A nanobody against UPF0102 protein J5692_05175

The surface covered by the binder was made of short strands, neighbouring loops and part of a helix on UPF0102 protein J5692_05175, from Bacteroidales. It mixed nonpolar side chains with polar ones and accessible backbone groups. All structures and outcomes described here came from computation, not experiment.

Target sequence: MDATGKRGEDAAALWLESRGHSILSRNWRGGRVELDIVSIDPEGIHFVEVKSRTAPVMADPAVNVNYAKQQHLVAAARKWLKGNPAFGDHEIFFDIITVIFDHKETHINYYRQAFIPTYA

Starting nanobody, numbered sequentially along the chain: QVQLVESGGGLVQAGGSLRLSCGASGTISGIVSMGWYRQASGKQRELVASIFTNGLTLYADSVKGRFTISRDNAKNTVYLQMNSLKPEDTAVYYCKAIRLVDGPFVAYWGQGTQVTVSS

Folding the sequences together gives this model.
């Protein structure tokens, strides 16, 4: 992870804390899967993907999460939950935070529940 | 290792109040939350309330507005104030602490204290 990615993740974690989350994990790795931020708020556990860029940017790339990325995030979340049964009785959410660094300011957008995994 | 000691359980009439206490001792550095679960006879253990080091509180829907969790950081003690008690609140109440240990979170449990609410 480069300096922009690390700086973006730090900003996202601080933003989540300012919004009433408690940070449970950062840069968690479980074999071949990884999670940027795991947090908890009154509604449950959030698996948060952080996307950061330095301006100028052409478009916000975080609006949609493709199916392959969704499957990867779900697999990572399941592994985290299996490894942390202390938190096993909470609702779960998959969120995205985008962080765009401009020379004068930092722009943060939070997409709560960016997708809902569908299983039958 | 974390040791949890509960107190304050007992028998109370419906509409009454009880205050549970749970003190943590031992290796208490790294505790990220403390709280209460309950288990009625023949049922699975369920979350009642928890409080995190940053002040975040979580409550089961069935107790919102009646129960209040609080923490005394100096004493490493959490309290559960239980008001407007109902017979449905009858259960063994367990204190739980969650500690961050080398990556995974680990749960520690007290021995439980009986709360019985008579009609």
């Amino acid at each position: 992870m480069d300096a922009t990615g690390k700086r973006g993740e730090d900003a996202a974690a601080l933003w989540l804390e300012s919004r009433g989350h408690s940070i449970l994990s950062r840069n968690w790795r479980g074999g071949r899967v990884e999670l940027d931020i795991v947090s908890i708020d009154p509604e449950g556990i959030h698996f948060v993907e952080v996307k950061s860029r330095t301006a100028p940017v052409m478009a916000d790339p975080a609006v949609n999460v493709n199916y392959a990325k969704q499957q990867h995030l779900v697999a990572a979340a399941r592994k985290w939950l299996k490894g942390n049964p202390a938190f096993g009785d909470h609702e779960i959410f998959f969120d995205i935070i985008t962080v765009i660094f401009d020379h004068k300011e930092t722009h943060i957008n939070y997409y709560r529940q960016a997708f809902i995994p569908t299983y039958a | 290792q974390v040791q949890l000691v509960e107190s304050g359980g007992g028998l109370v009439q419906a509409g009454g109040s009880l205050r549970l206490s749970c003190g943590a001792s031992g290796t208490i550095s790294g505790i990220v939350s403390m709280g209460w679960y309950r288990q009625a006879s023949g049922k699975q253990r369920e979350l009642v309330a928890s409080i995190f080091t940053n002040g975040l509180t979580l409550y089961a829907d069935s107790v919102k507005g009646r129960f209040t969790i609080s923490r005394d950081n100096a004493k490493n003690t959490v309290y559960l104030q239980m008001n407007s008690l109902k017979p449905e609140d009858t259960a063994v109440y367990y204190c739980k602490a969650i500690r961050l240990v080398d990556g995974p979170f680990v749960a520690y449990w007290g021995q439980g204290t009986q709360v019985t609410v008579s009609s």

In the starting design, the binder's CDR2 residues F52, N54, L56 and L58 lay across the target around S22 and I40 to P42. Its CDR3 residues K96, I98, F105 and A107 met the loop from N84 to F87, and its framework residue Y37 hydrogen-bonded to the target's D89. Each trial was made from, and compared with, the best design so far, called the reference. Changed positions always belong to the binder.

The first trial changed I to E at position 98, and recognition of the target was predicted to deteriorate sharply. I98 had rested against the target's A86 and F87, whereas the variant had no reliable bound arrangement. A charge probably suited these nonpolar neighbours poorly.

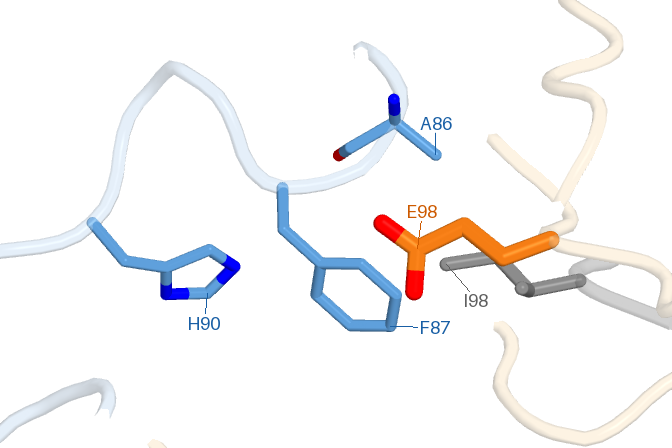
I to E at position 98 beside the target's A86, F87 and H90, with the old side chain gray, the new one orange and target residues blue. Dashes in these pictures mark polar contacts in a single prediction; the text follows the consensus of the predictions, so the two can differ.

With F to P at position 52, I to V at position 98 and F to S at position 105, predicted binding weakened greatly. F52 had lain against the target's S22, I40 and F87, and F105 against L24, W80 and F87. The variant could not be placed with confidence. All three changes removed nonpolar bulk around the target's F87, though none could be blamed individually.

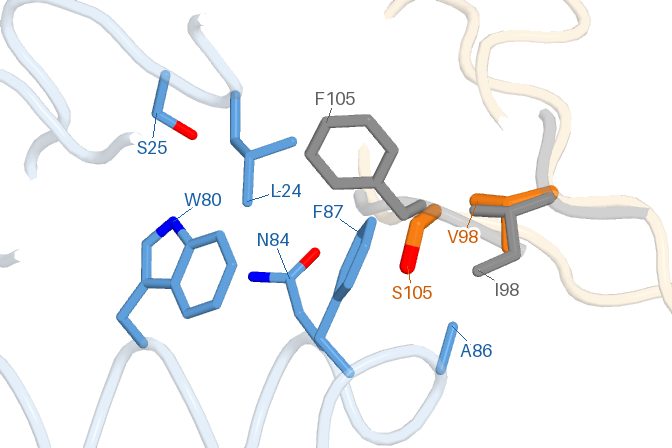
F to S at position 105 and I to V at position 98, overlaid on the earlier pose near the target's L24, W80, A86 and F87.

Computed binding after T to L at position 57 was about unchanged. T57 had made no lasting contact, and leucine only grazed the target's P42, apparently too lightly to matter. The starting design remained the reference.

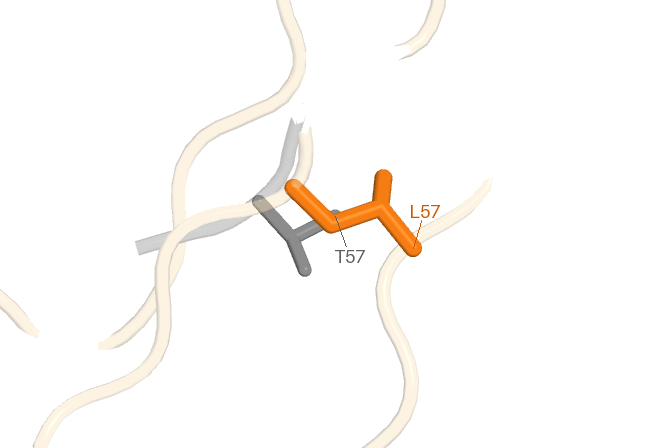
T to L at position 57, with no target residue near enough to be drawn.

The binder bearing I to P at position 98 was expected to stick far worse than the reference. No dependable pose replaced the one in which isoleucine touched the target's A86 and F87. Proline reaches less far and constrains the backbone, either of which could have disturbed this packing.

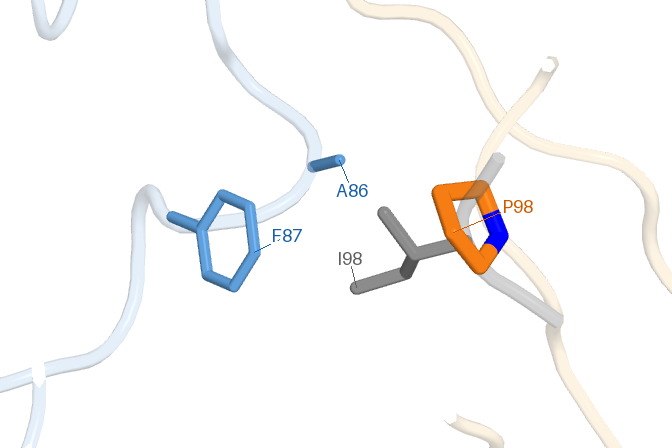
I to P at position 98, overlaid on the earlier pose beside the target's A86 and F87.

A variant combining F to L at position 52, L to Q at position 56 and K to V at position 96 was predicted to associate much less readily. L56 had nestled against the target's I40, D41 and P42, and K96 had hydrogen-bonded to the backbone of A86. The new pose was uncertain. Losing an aromatic ring, a nonpolar contact or a hydrogen-bond donor could each have contributed.

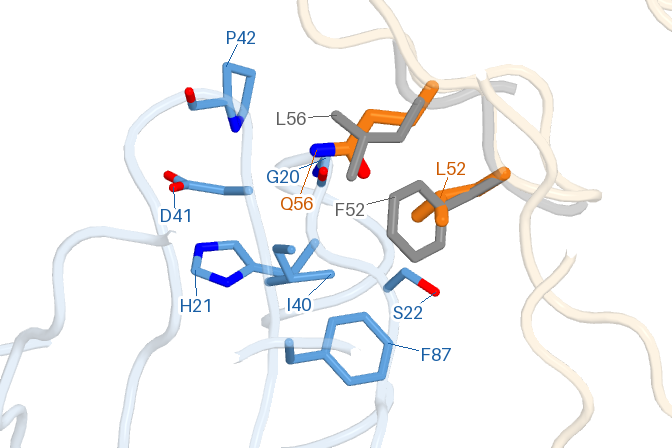
F to L at position 52 and L to Q at position 56, overlaid on the earlier pose near the target's S22, I40, P42 and F87.

The model estimated that F to V at position 52, K to D at position 96 and F to Y at position 105 together greatly diminished binding. It found no convincing complex. Valine lacked the reach of F52, aspartate could not donate lysine's hydrogen bond to the target's A86, and tyrosine added a hydroxyl to the ring beside the target's L24 and W80. Their separate effects were unresolved.

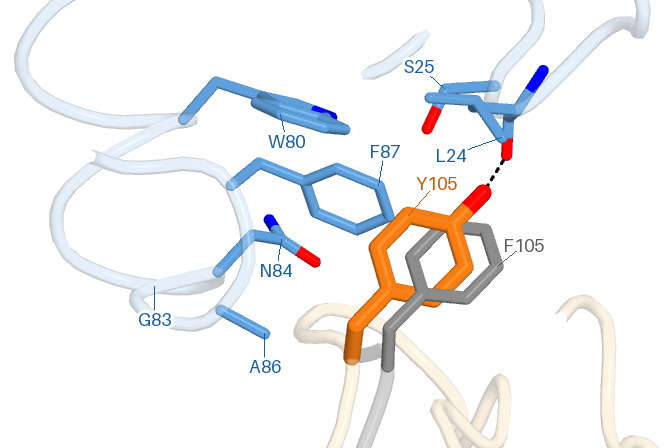
F to Y at position 105 among the target's L24, W80, N84 and F87.

When L was changed to F at position 58, predicted recognition deteriorated severely. L58 had leaned on the target's P42, and the variant had no trustworthy placement. Both side chains are hydrophobic, so the larger, flatter ring was perhaps the wrong shape.

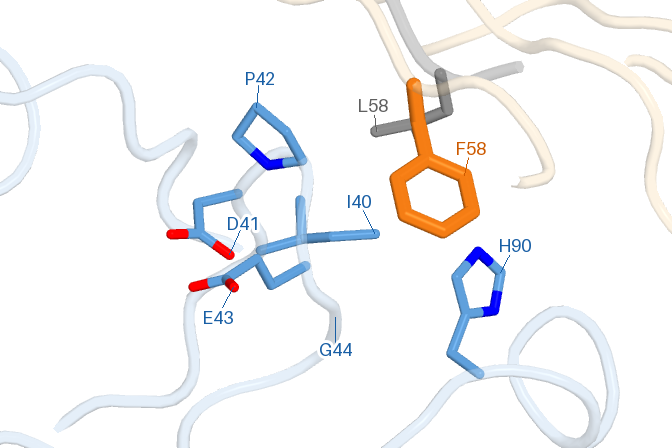
L to F at position 58 near the target's D41, P42 and E43.

With N to D at position 54, T to L at position 57 and F to Y at position 105, modelled binding improved. N54 had touched the target's S22 and hydrogen-bonded to the backbone of H21, while D54 bonded to S22 instead. L57 again just brushed P42. Y105 kept phenylalanine's packing against the target's L24, W80 and F87 and its main-chain hydrogen bond to N84, and added a bond to the backbone of L24.

That extra bond was a plausible source of the gain, since L57 alone had made little difference, but the effects at positions 54 and 105 were not separated. Y105 had also appeared in the sixth trial, where its companion changes may have outweighed any benefit. All three changes were carried forward in the new reference.

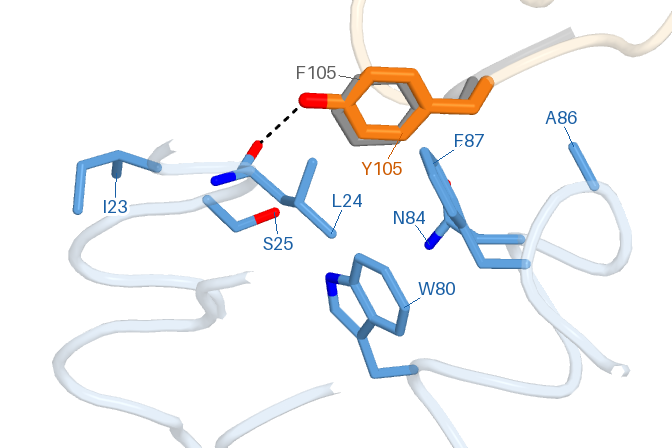
F to Y at position 105 beside the target's L24, W80, N84 and F87.

Predicted binding after I to F at position 98 was greatly reduced. The packing against the target's A86 and F87 gave way to an unresolved pose. Since glutamate and proline had also fared badly, this site seemed to require isoleucine's size and shape as well as its nonpolar character.

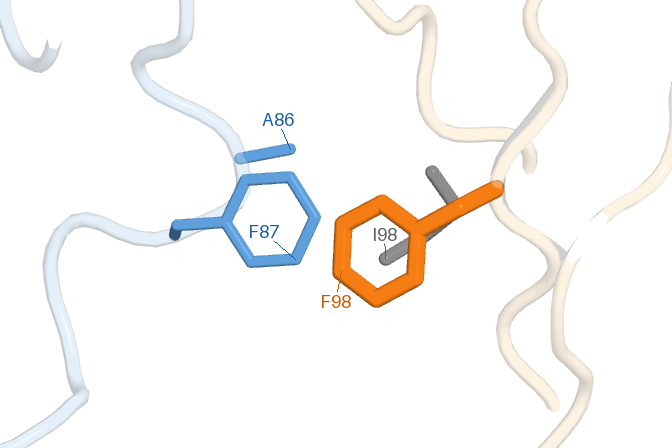
I to F at position 98 beside the target's A86 and F87.

The binder bearing L to I at position 57 was predicted to stick worse than the reference. Both residues only skimmed the target's P42, so the contacts did not explain the loss.

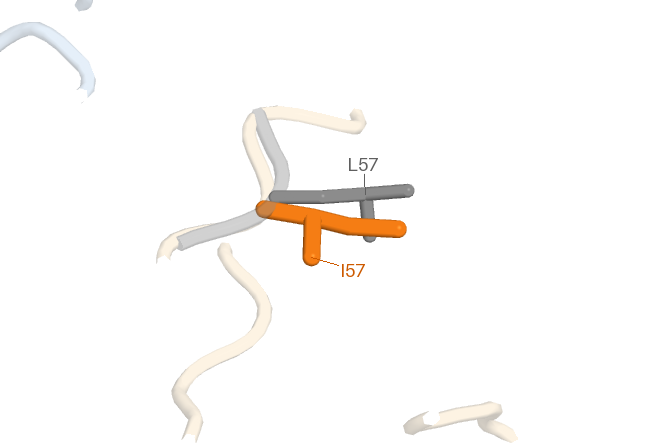
L to I at position 57, with no target residue within drawing range.

A variant with L to Y at position 56, L to Y at position 57 and Y to R at position 105 was computed to associate far less readily. Its position on the target was unclear. Bulky rings replaced the leucines near the target's I40 and P42, while a flexible, charged chain replaced the ring against L24, W80 and F87. Crowding or lost aromatic packing could have been responsible.

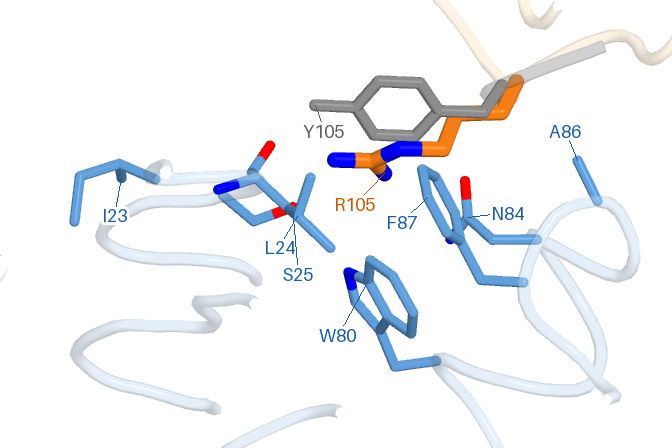
Y to R at position 105, overlaid on the earlier pose near the target's L24, W80 and F87.

The model estimated that L to I at position 56, L to W at position 57 and Y to F at position 105 diminished binding steeply. No credible pose emerged. Phenylalanine lacked the hydroxyl that could bond to the target's L24 backbone, but the starting design had held a pose without it. The reshaped side chains near the target's P42 therefore probably contributed.

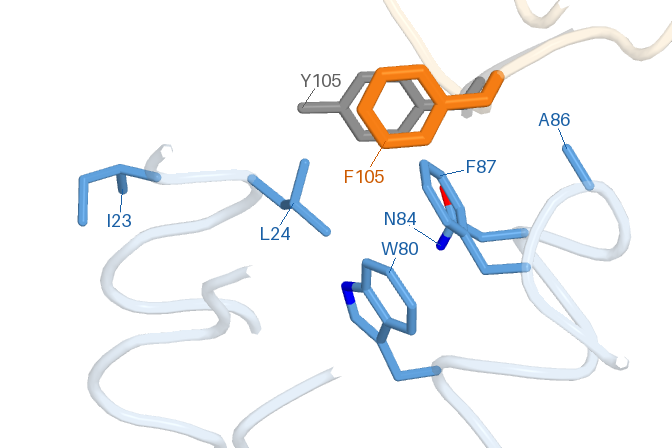
Y to F at position 105 beside the target's L24, W80 and F87.

When Y was changed to M at position 105, recognition was expected to deteriorate markedly. The variant could not be seated reliably. Methionine is hydrophobic but offers neither a flat ring for the target's L24, W80 and F87 nor a hydroxyl, suggesting that nonpolar character alone was insufficient.

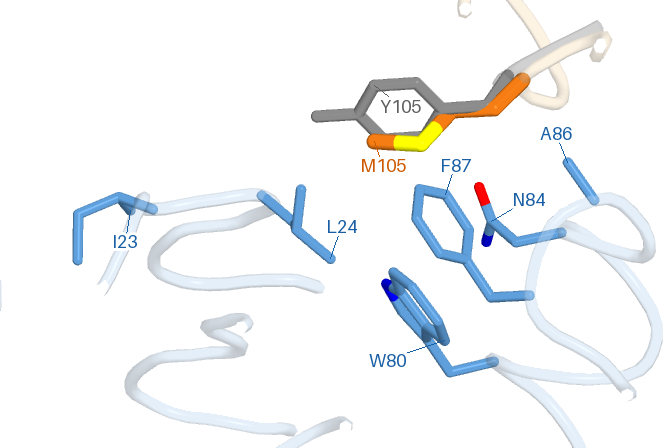
Y to M at position 105 among the target's L24, W80 and F87.

With D to S at position 54, predicted binding improved. Both residues hydrogen-bonded to the target's S22, so no new contact accounted for the gain. Serine may have made the bond without the cost of drawing a charged group out of water. This variant became the reference.

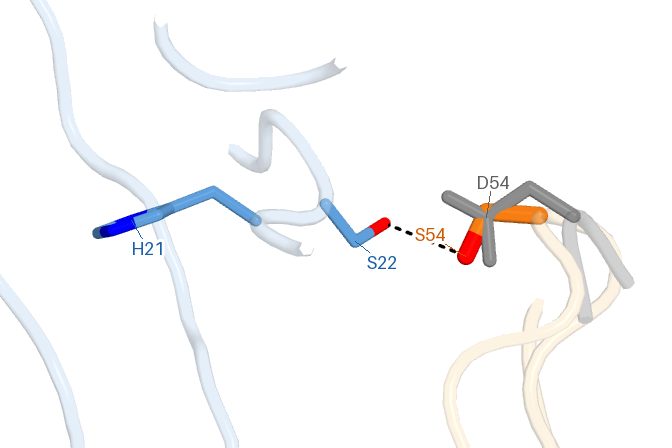
D to S at position 54 beside the target's H21 and S22.

Computed binding after I to F at position 98, now alongside S54, was again greatly reduced. As before, no secure pose was found, consistent with a ring fitting poorly against the target's A86 and F87.

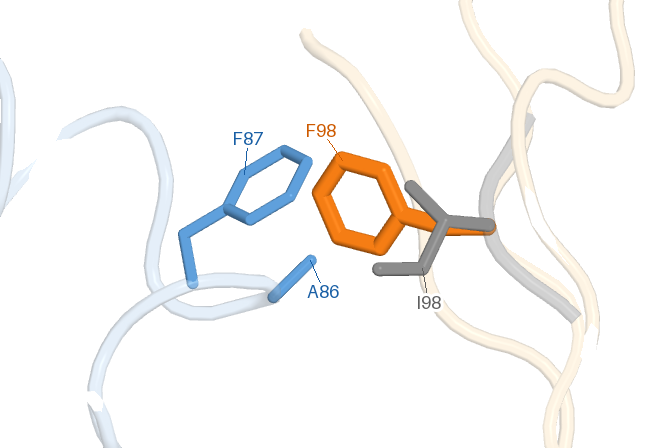
I to F at position 98, overlaid on the earlier pose next to the target's A86 and F87.

The binder bearing F to Y at position 52, S to G at position 54 and L to D at position 56 was expected to stick much worse than the reference. Its pose was indeterminate. Tyrosine brought a hydroxyl toward the target's I40 and F87, glycine removed the side chain that could bond to S22, and aspartate put a negative charge near D41. Any of these could have mattered.

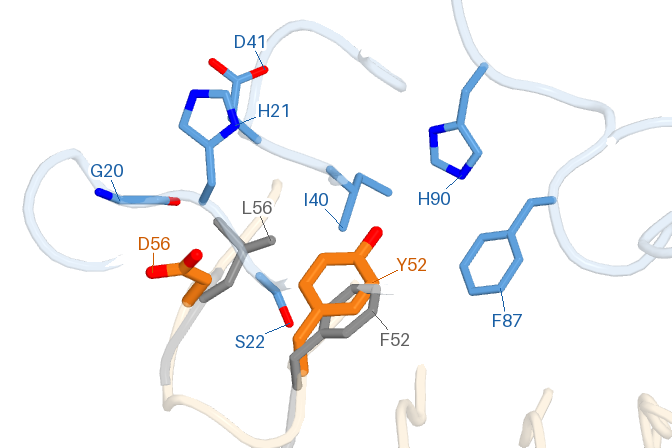
F to Y at position 52 and L to D at position 56, overlaid on the earlier pose near the target's S22, I40, D41 and F87.

The best design overall came from the fourteenth trial and differed from the start by N to S at position 54, T to L at position 57 and F to Y at position 105. It was predicted to bind far better than the start, with moderate confidence in the modelled interface.

Final sequence: QVQLVESGGGLVQAGGSLRLSCGASGTISGIVSMGWYRQASGKQRELVASIFTSGLLLYADSVKGRFTISRDNAKNTVYLQMNSLKPEDTAVYYCKAIRLVDGPYVAYWGQGTQVTVSS

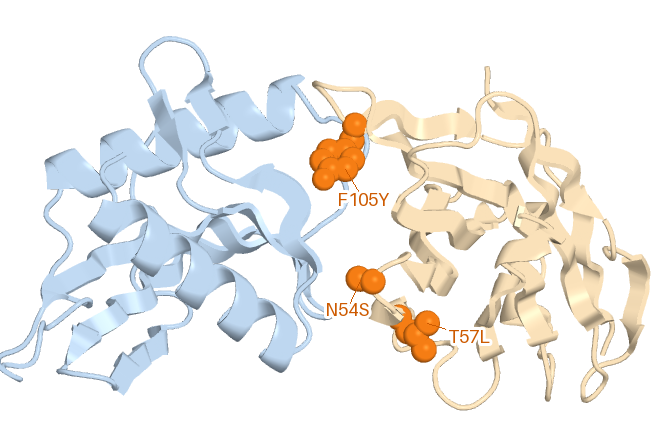
The final complex, with the target pale blue, the binder pale orange and the side chains that differ from the start as orange spheres.

For this target, the predictions favored well-fitted nonpolar packing bordered by hydrogen bonds. On the binder, that meant isoleucine at 98 against the target's A86 and F87, leucine at 58 against P42, and tyrosine at 105 against L24, W80 and F87, bonding to the L24 backbone. Small, uncharged serine was preferred to aspartate at 54, facing the target's S22. The binder's F52 and L56, packing around the target's I40, and its K96, bonding to the A86 backbone, appeared worth keeping, although they were changed only in combinations. Position 57 offered little contact and accepted threonine or leucine. The predictions argued against a negative charge, proline or an aromatic ring at 98, phenylalanine at 58, isoleucine at 57, and giving up the ring at 105.